The starting design was a 94-residue minibinder that sat against an acylphosphatase from Chloroflexota, mainly through its second and third helices. All structures and outcomes described here were predicted computationally, and none was measured.

Target sequence: MFSKNNNRKRIVAISEGKVQSVGYRAFCADHALRLGISGYVKNLPDGRVQLVGIADEATLRQMVEYMRQGPTFAHVKDVVFRWEDVETEIEGFEIKF

Starting design: MKEEKGESGESEEELKKKIIELLKISMEVLKRIKKIMEEKGIDDEDIKETFEIYKKQVMHARNLLINGENYVYALLLLKDFLDNSPPFIIKILR

The binder's second helix lay along the target's loops. Its I53 rested against target V22 and F73, K56 also met F73, Y54 hydrogen-bonded to S21, and E49 formed a salt bridge with K18 on a strand. The third helix faced a target helix, with binder Y73, L76 and L77 gathered around target A26, and binder D80, D83 and N84 engaging target R25. Each mutant was built on the running best, initially this design, and compared with it.

Against the target, D43E/K79Q made for an essentially unchanged binder in the prediction. Binder position 43, in a loop, had no lasting target contact as either acid, and position 79 in the third helix only grazed target F97 as lysine or glutamine. Such peripheral side chains probably contributed little, and the starting design was retained.

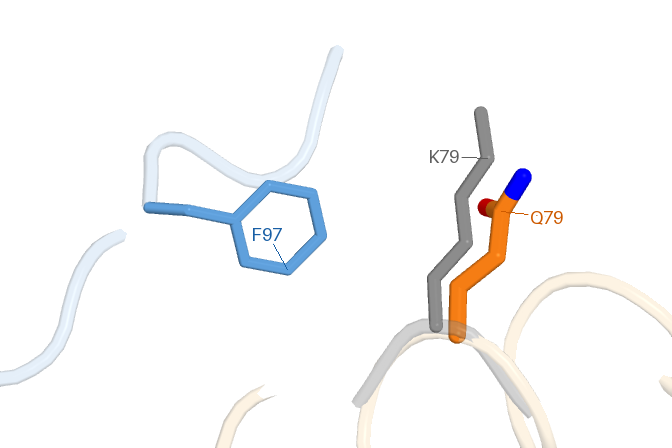
K79Q beside target F97, with the old side chain in gray, the new one in orange and the target in blue, as in all the close-ups. Here and below, any dashes link polar atoms that lie close in one sampled model; a bond that most other predictions lack is treated as absent in the text.

With L76F, the complex was predicted to be more loosely bound. Leucine in the third helix had fitted against target A26, A29, D30 and I95. Phenylalanine kept these neighbours and reached L33, but binder D80 lost its packing against A26. The rigid ring may have been too bulky to let the helices settle together, and the change was dropped.

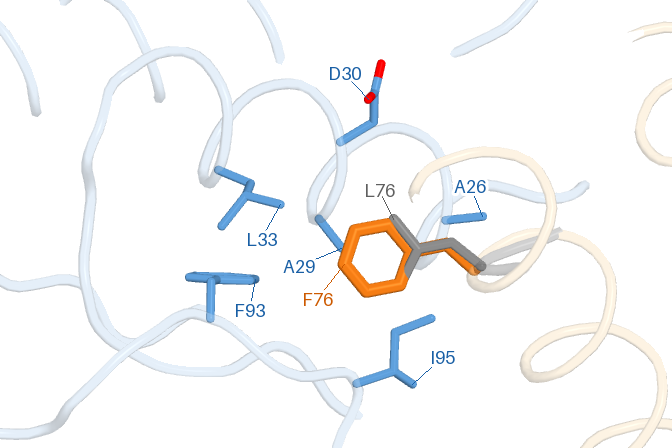
L76F among target A26, A29, D30, L33 and I95.

Mutant D80K was predicted to be strongly affinity-lowering. The aspartate, also in the third helix, had lain against target R25 and A26 and formed a salt bridge with the arginine. The mutant could not be placed reliably on the target, so its contacts were unknown. Replacing that ion pair with two neighbouring positive charges was a likely cause.

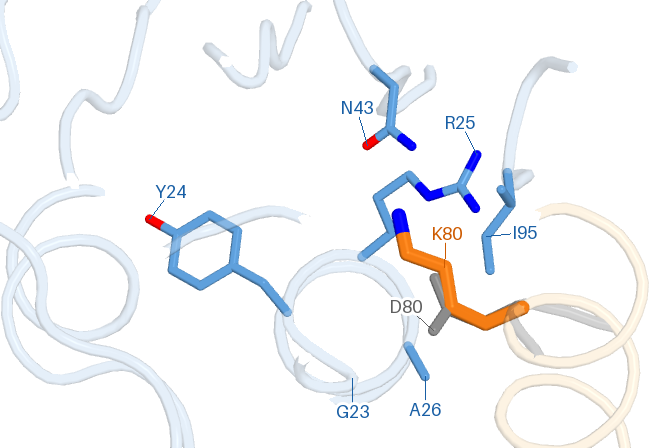
D80K laid onto the earlier design's pose, near target G23, R25 and A26.

Against the target, N84S made for a better predicted binder. Asparagine in the third helix had hydrogen-bonded to target R25 and N43, and serine kept only the bond to R25. Binder D80, however, gained contact with G23 and hydrogen bonds to the backbone of R25 and A26. The smaller residue plausibly let the aspartate settle against the start of the target helix, where exposed backbone NH groups suit a carboxylate. N84S was carried forward as the running best.

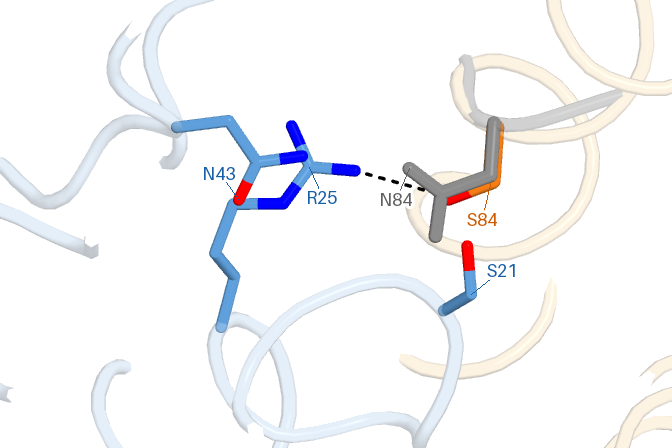
N84S near target S21, R25 and N43.

With L76V, the modelled complex seemed far more loosely bound. No dependable pose emerged to show what replaced leucine's contacts with target A26, A29, D30 and I95. Valine is shorter and less favourable in a helix, so it may have left this patch unfilled. Together with the phenylalanine result, this suggested a need for leucine's particular size and shape.

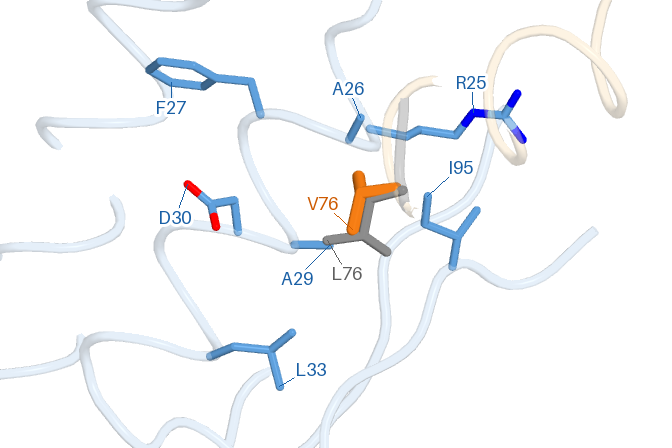
L76V laid onto the earlier design's pose, near target A26, A29, D30 and I95.

Mutant K5L/L77Q was computed to be strongly affinity-lowering. Binder K5, in the N-terminal loop, had only brushed target G92, and leucine there held no steady contact. Position 77 in the third helix still lay against target A26, but now offered a polar amide to a methyl group. That mismatch was the likelier cause, although the changes were not separated.

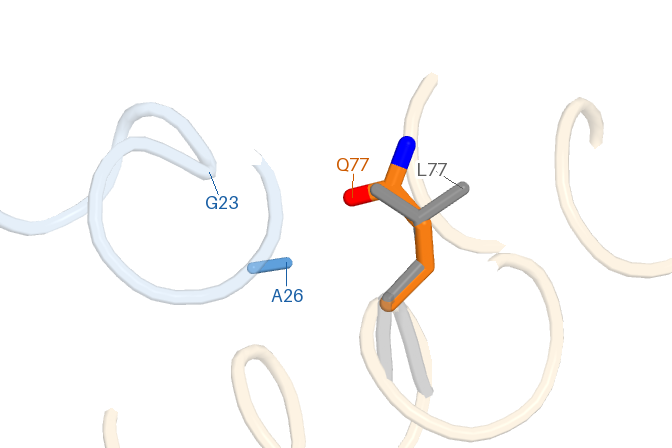
L77Q beside target G23 and A26.

Against the target, I53V/V72P was predicted to make a much worse binder. Valine at 53 still met target V22 and F73, with less hydrocarbon to bury than isoleucine. Proline at 72 lost a marginal contact with target L33 and, lacking a backbone NH, could have disturbed the third helix. The contacts alone did not explain so large a loss, and either change could have contributed.

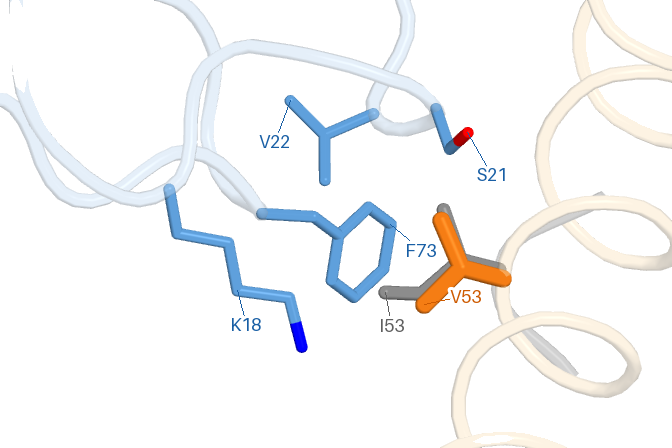
I53V near target S21, V22 and F73.

With L76F, now on the N84S background, the complex again seemed more loosely bound in the model. As before, the ring added target L33 to leucine's contacts with A26, A29, D30 and I95. The repeated result supported the inference that fit mattered more here than reach.

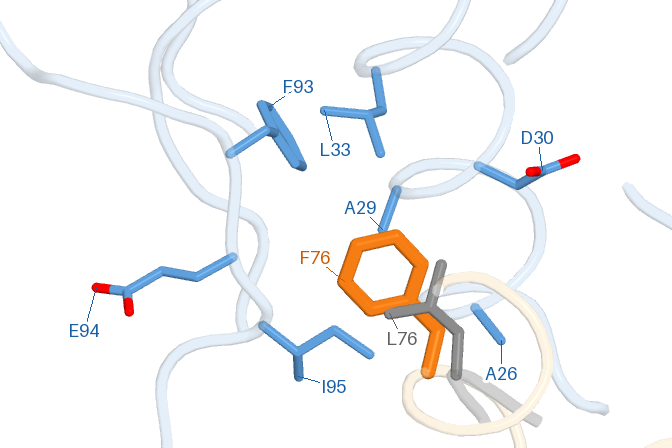
L76F among target A26, A29, D30, L33 and I95.

Mutant M1N/V72S was predicted to be roughly affinity-preserving. The binder's terminal methionine had rested against target R34 and V72 had skimmed L33, whereas neither replacement held a contact. Both interactions appeared dispensable, but without a gain the N84S design remained the running best.

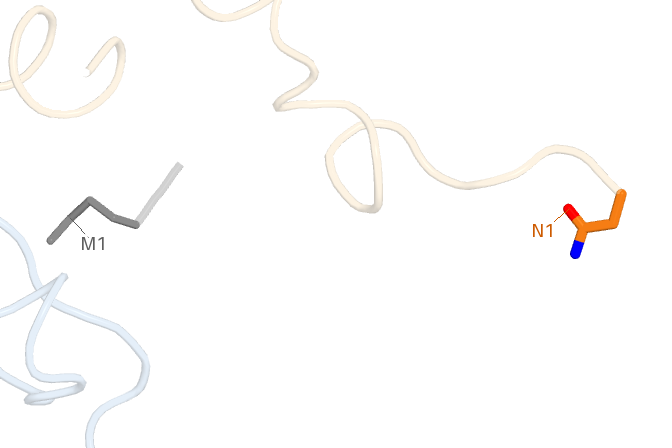
M1N, with the old binder laid onto the new pose and no target residue close enough to draw.

Against the target, I53F/N70R made for a far worse binder in the model. Phenylalanine extended the contacts of position 53 from target V22 and F73 to S21 and G23. Arginine at loop position 70, where asparagine had been only lightly engaged, formed a salt bridge with target D30 but approached the like-charged R34. Meanwhile, binder K56 lost its contact with target F73, L77 with A26, and D80 with G23. Crowding by the ring, charge repulsion or both may have shifted the binder.

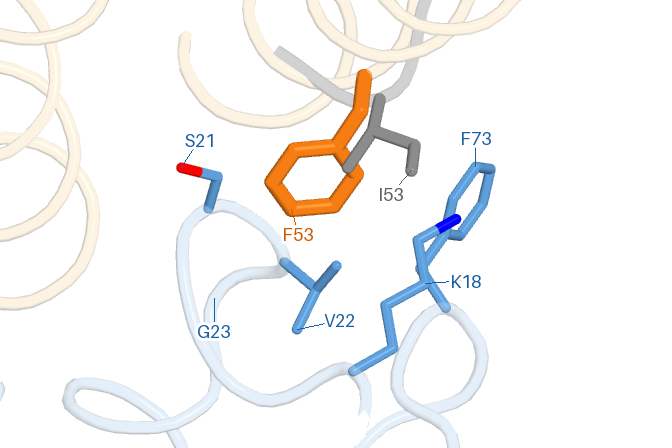
I53F against target S21, V22, G23 and F73.

With Y73G/S84W, the complex was expected to be much more loosely bound. Binder Y73 had covered target A26, F27 and D30, and S84 had hydrogen-bonded to R25, but the mutant's placement was too uncertain to assign contacts. Glycine removed a broad packing surface and could weaken the third helix, while tryptophan added bulk where a smaller residue had helped. Their effects could not be disentangled.

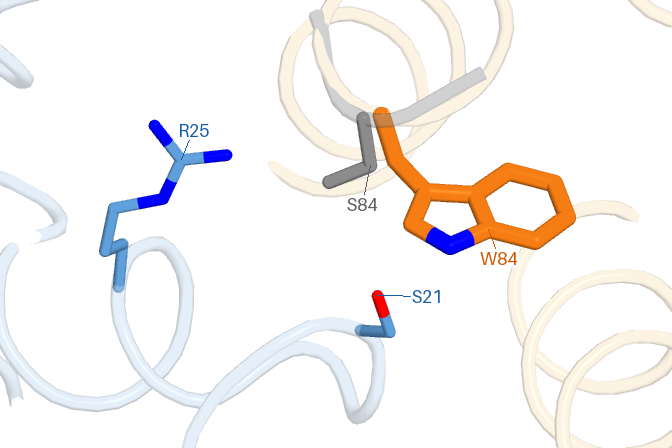
S84W laid onto the earlier design's pose, near target S21 and R25.

Mutant E4L came out as affinity-preserving in the prediction. Glutamate in the binder's N-terminal loop had made only glancing contact with target L33, and leucine found no consistent partner. A hydrophobic side chain apparently offered little on a segment that did not settle against the target.

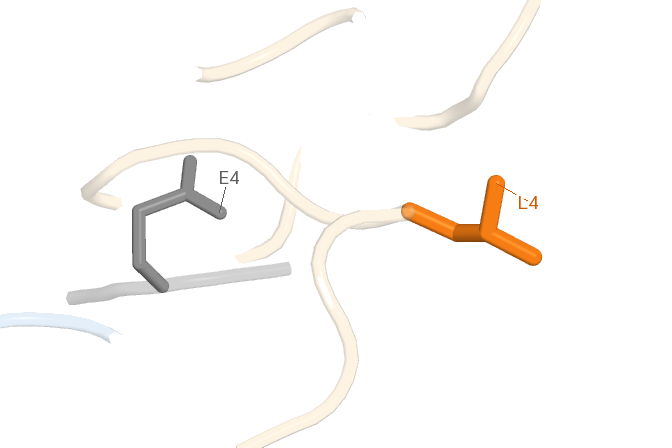
E4L, with the old binder laid onto the new pose and no target residue close enough to draw.

Against the target, D80E made for a much worse predicted binder. Glutamate preserved the salt bridge with target R25, the packing against G23, R25 and A26, and the hydrogen bonds to the R25 and A26 backbone. It even added a bond to the G23 backbone, although a further backbone hydrogen bond between position 80 and R25 disappeared. These contacts did not readily account for the size of the loss. The extra methylene may have strained a site suited to aspartate, in which case charge alone was insufficient.

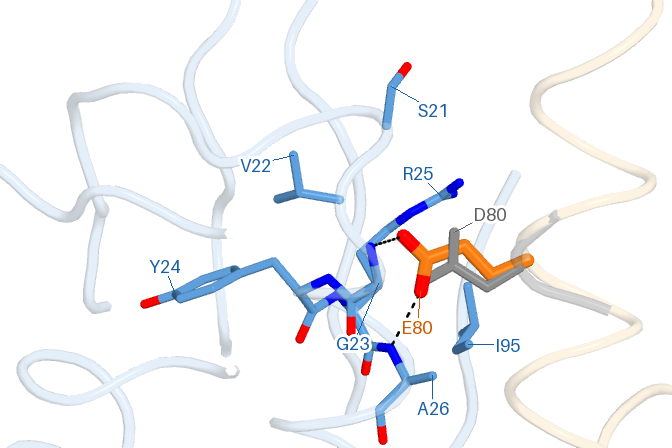
D80E near target G23, Y24, R25 and A26.

With Y73F/D80E, the computed complex also seemed far more loosely bound. Without its hydroxyl, the ring at binder position 73 stayed against target A26 and D30 but lost F27. Glutamate kept the R25 salt bridge and bonded to the backbone of G23, Y24 and A26. Because D80E alone had caused a large loss, the effect of Y73F could not be judged.

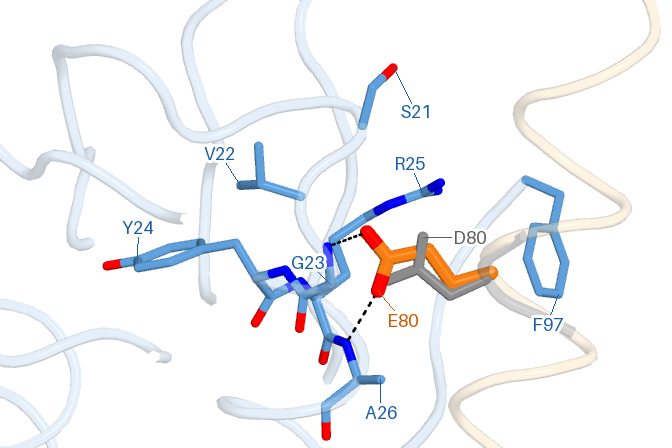
D80E, from the double mutant, near target G23, Y24, R25 and A26.

Mutant M1F was predicted to preserve affinity. The methionine's contact with target R34 disappeared, and the ring established no stable replacement. As with M1N, the binder's first residue seemed to matter little.

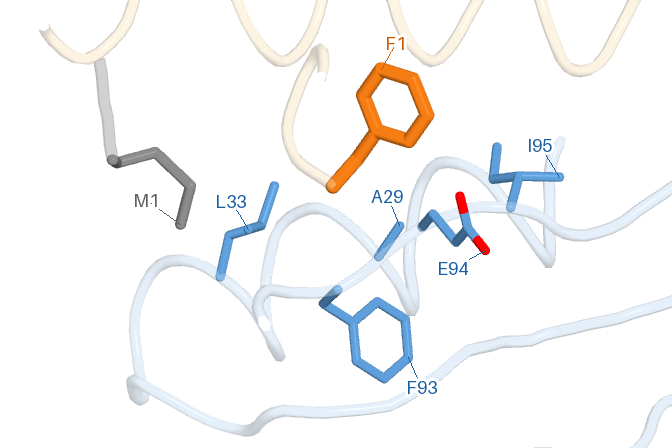
M1F, with the old binder laid onto the new pose, near target A29, L33, F93 and I95.

Against the target, E4D/G6D left the predicted binding about the same. Shortening binder residue 4 removed its faint contact with target L33, and position 6 had no regular partner before or after. The added negative charge presumably stayed in solvent, and neither change was kept.

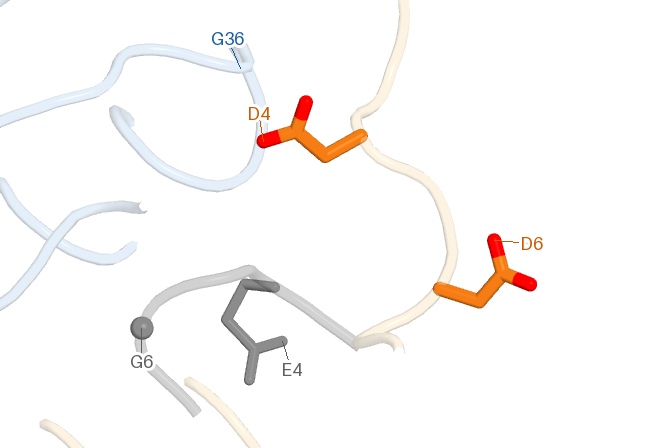
E4D/G6D, with the old binder laid onto the new pose, near target G36.

With K56F, the modelled complex seemed about as tightly bound. Both side chains lay against target F73 from the binder's second helix. Lysine's aliphatic stem may already have supplied as much useful contact as the ring did, and the N84S design remained the running best.

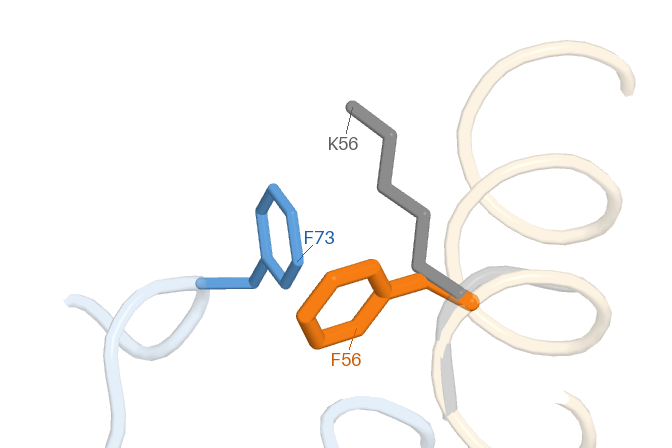
K56F beside target F73.

Mutant T50Q/K56H was predicted to be affinity-enhancing. In the second helix, threonine had scarcely reached target S21, whereas the longer glutamine hydrogen-bonded to its backbone. Histidine maintained the contact of position 56 with target F73. The hydrogen bonds from binder Y54 to S21 and from S84 to R25 were lost. The new backbone bond offered a plausible explanation for the gain, but neither change was tested alone. Both were carried forward into the running best.

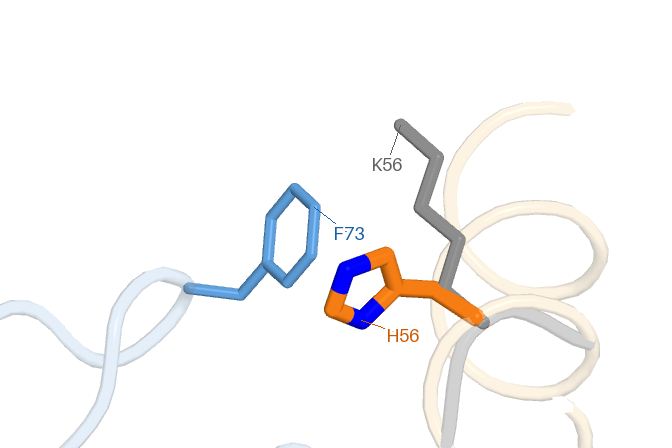
K56H beside target F73.

Against the target, Y73R made for a worse binder in the prediction. Arginine retained tyrosine's contacts with target F27 and D30 and formed a salt bridge with D30, while binder D83 gained packing against R25. The contact with A26 was lost, however. An exposed ion pair probably could not compensate for the ring's coverage of this patch, and the change was discarded.

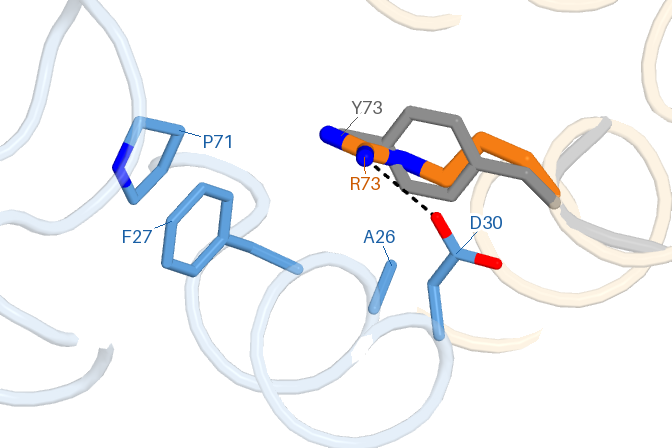
Y73R near target A26, F27 and D30.

The best design overall was therefore T50Q/K56H/N84S. It had a confidently modelled interface and was predicted to bind far better than the starting design.

Final design: MKEEKGESGESEEELKKKIIELLKISMEVLKRIKKIMEEKGIDDEDIKEQFEIYKHQVMHARNLLINGENYVYALLLLKDFLDSSPPFIIKILR

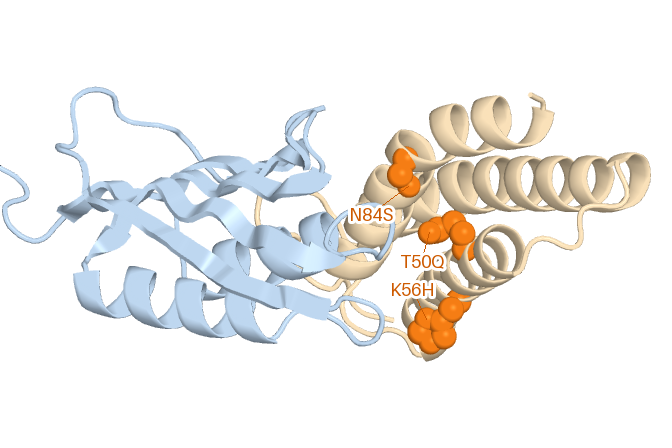
The final complex, with the target in pale blue, the binder in pale orange and the side chains that differ from the start as orange spheres.

The predictions favoured a binder that fitted closely around target G23, R25 and A26. This called for aspartate at binder position 80, engaging both the arginine and the backbone, with a small serine nearby at 84. Along the target helix, they favoured leucine at 76 against A26, A29, D30 and I95, and tyrosine at 73 over A26, F27 and D30. Leucine at 77 against A26 and isoleucine at 53 against V22 and F73 also appeared worth keeping, although both were varied only alongside other changes.

At the target's loops, the favoured pair was glutamine at 50, reaching the S21 backbone, and histidine at 56 against F73. The salt bridges from binder E49 to target K18 and from D83 to R25 were present in the final design but untested. The predictions argued against lengthening or reversing the charge of residue 80, enlarging or shrinking residue 76, and trading the ring at 73 for a salt bridge, and they offered no gain from changes confined to the N-terminal loop.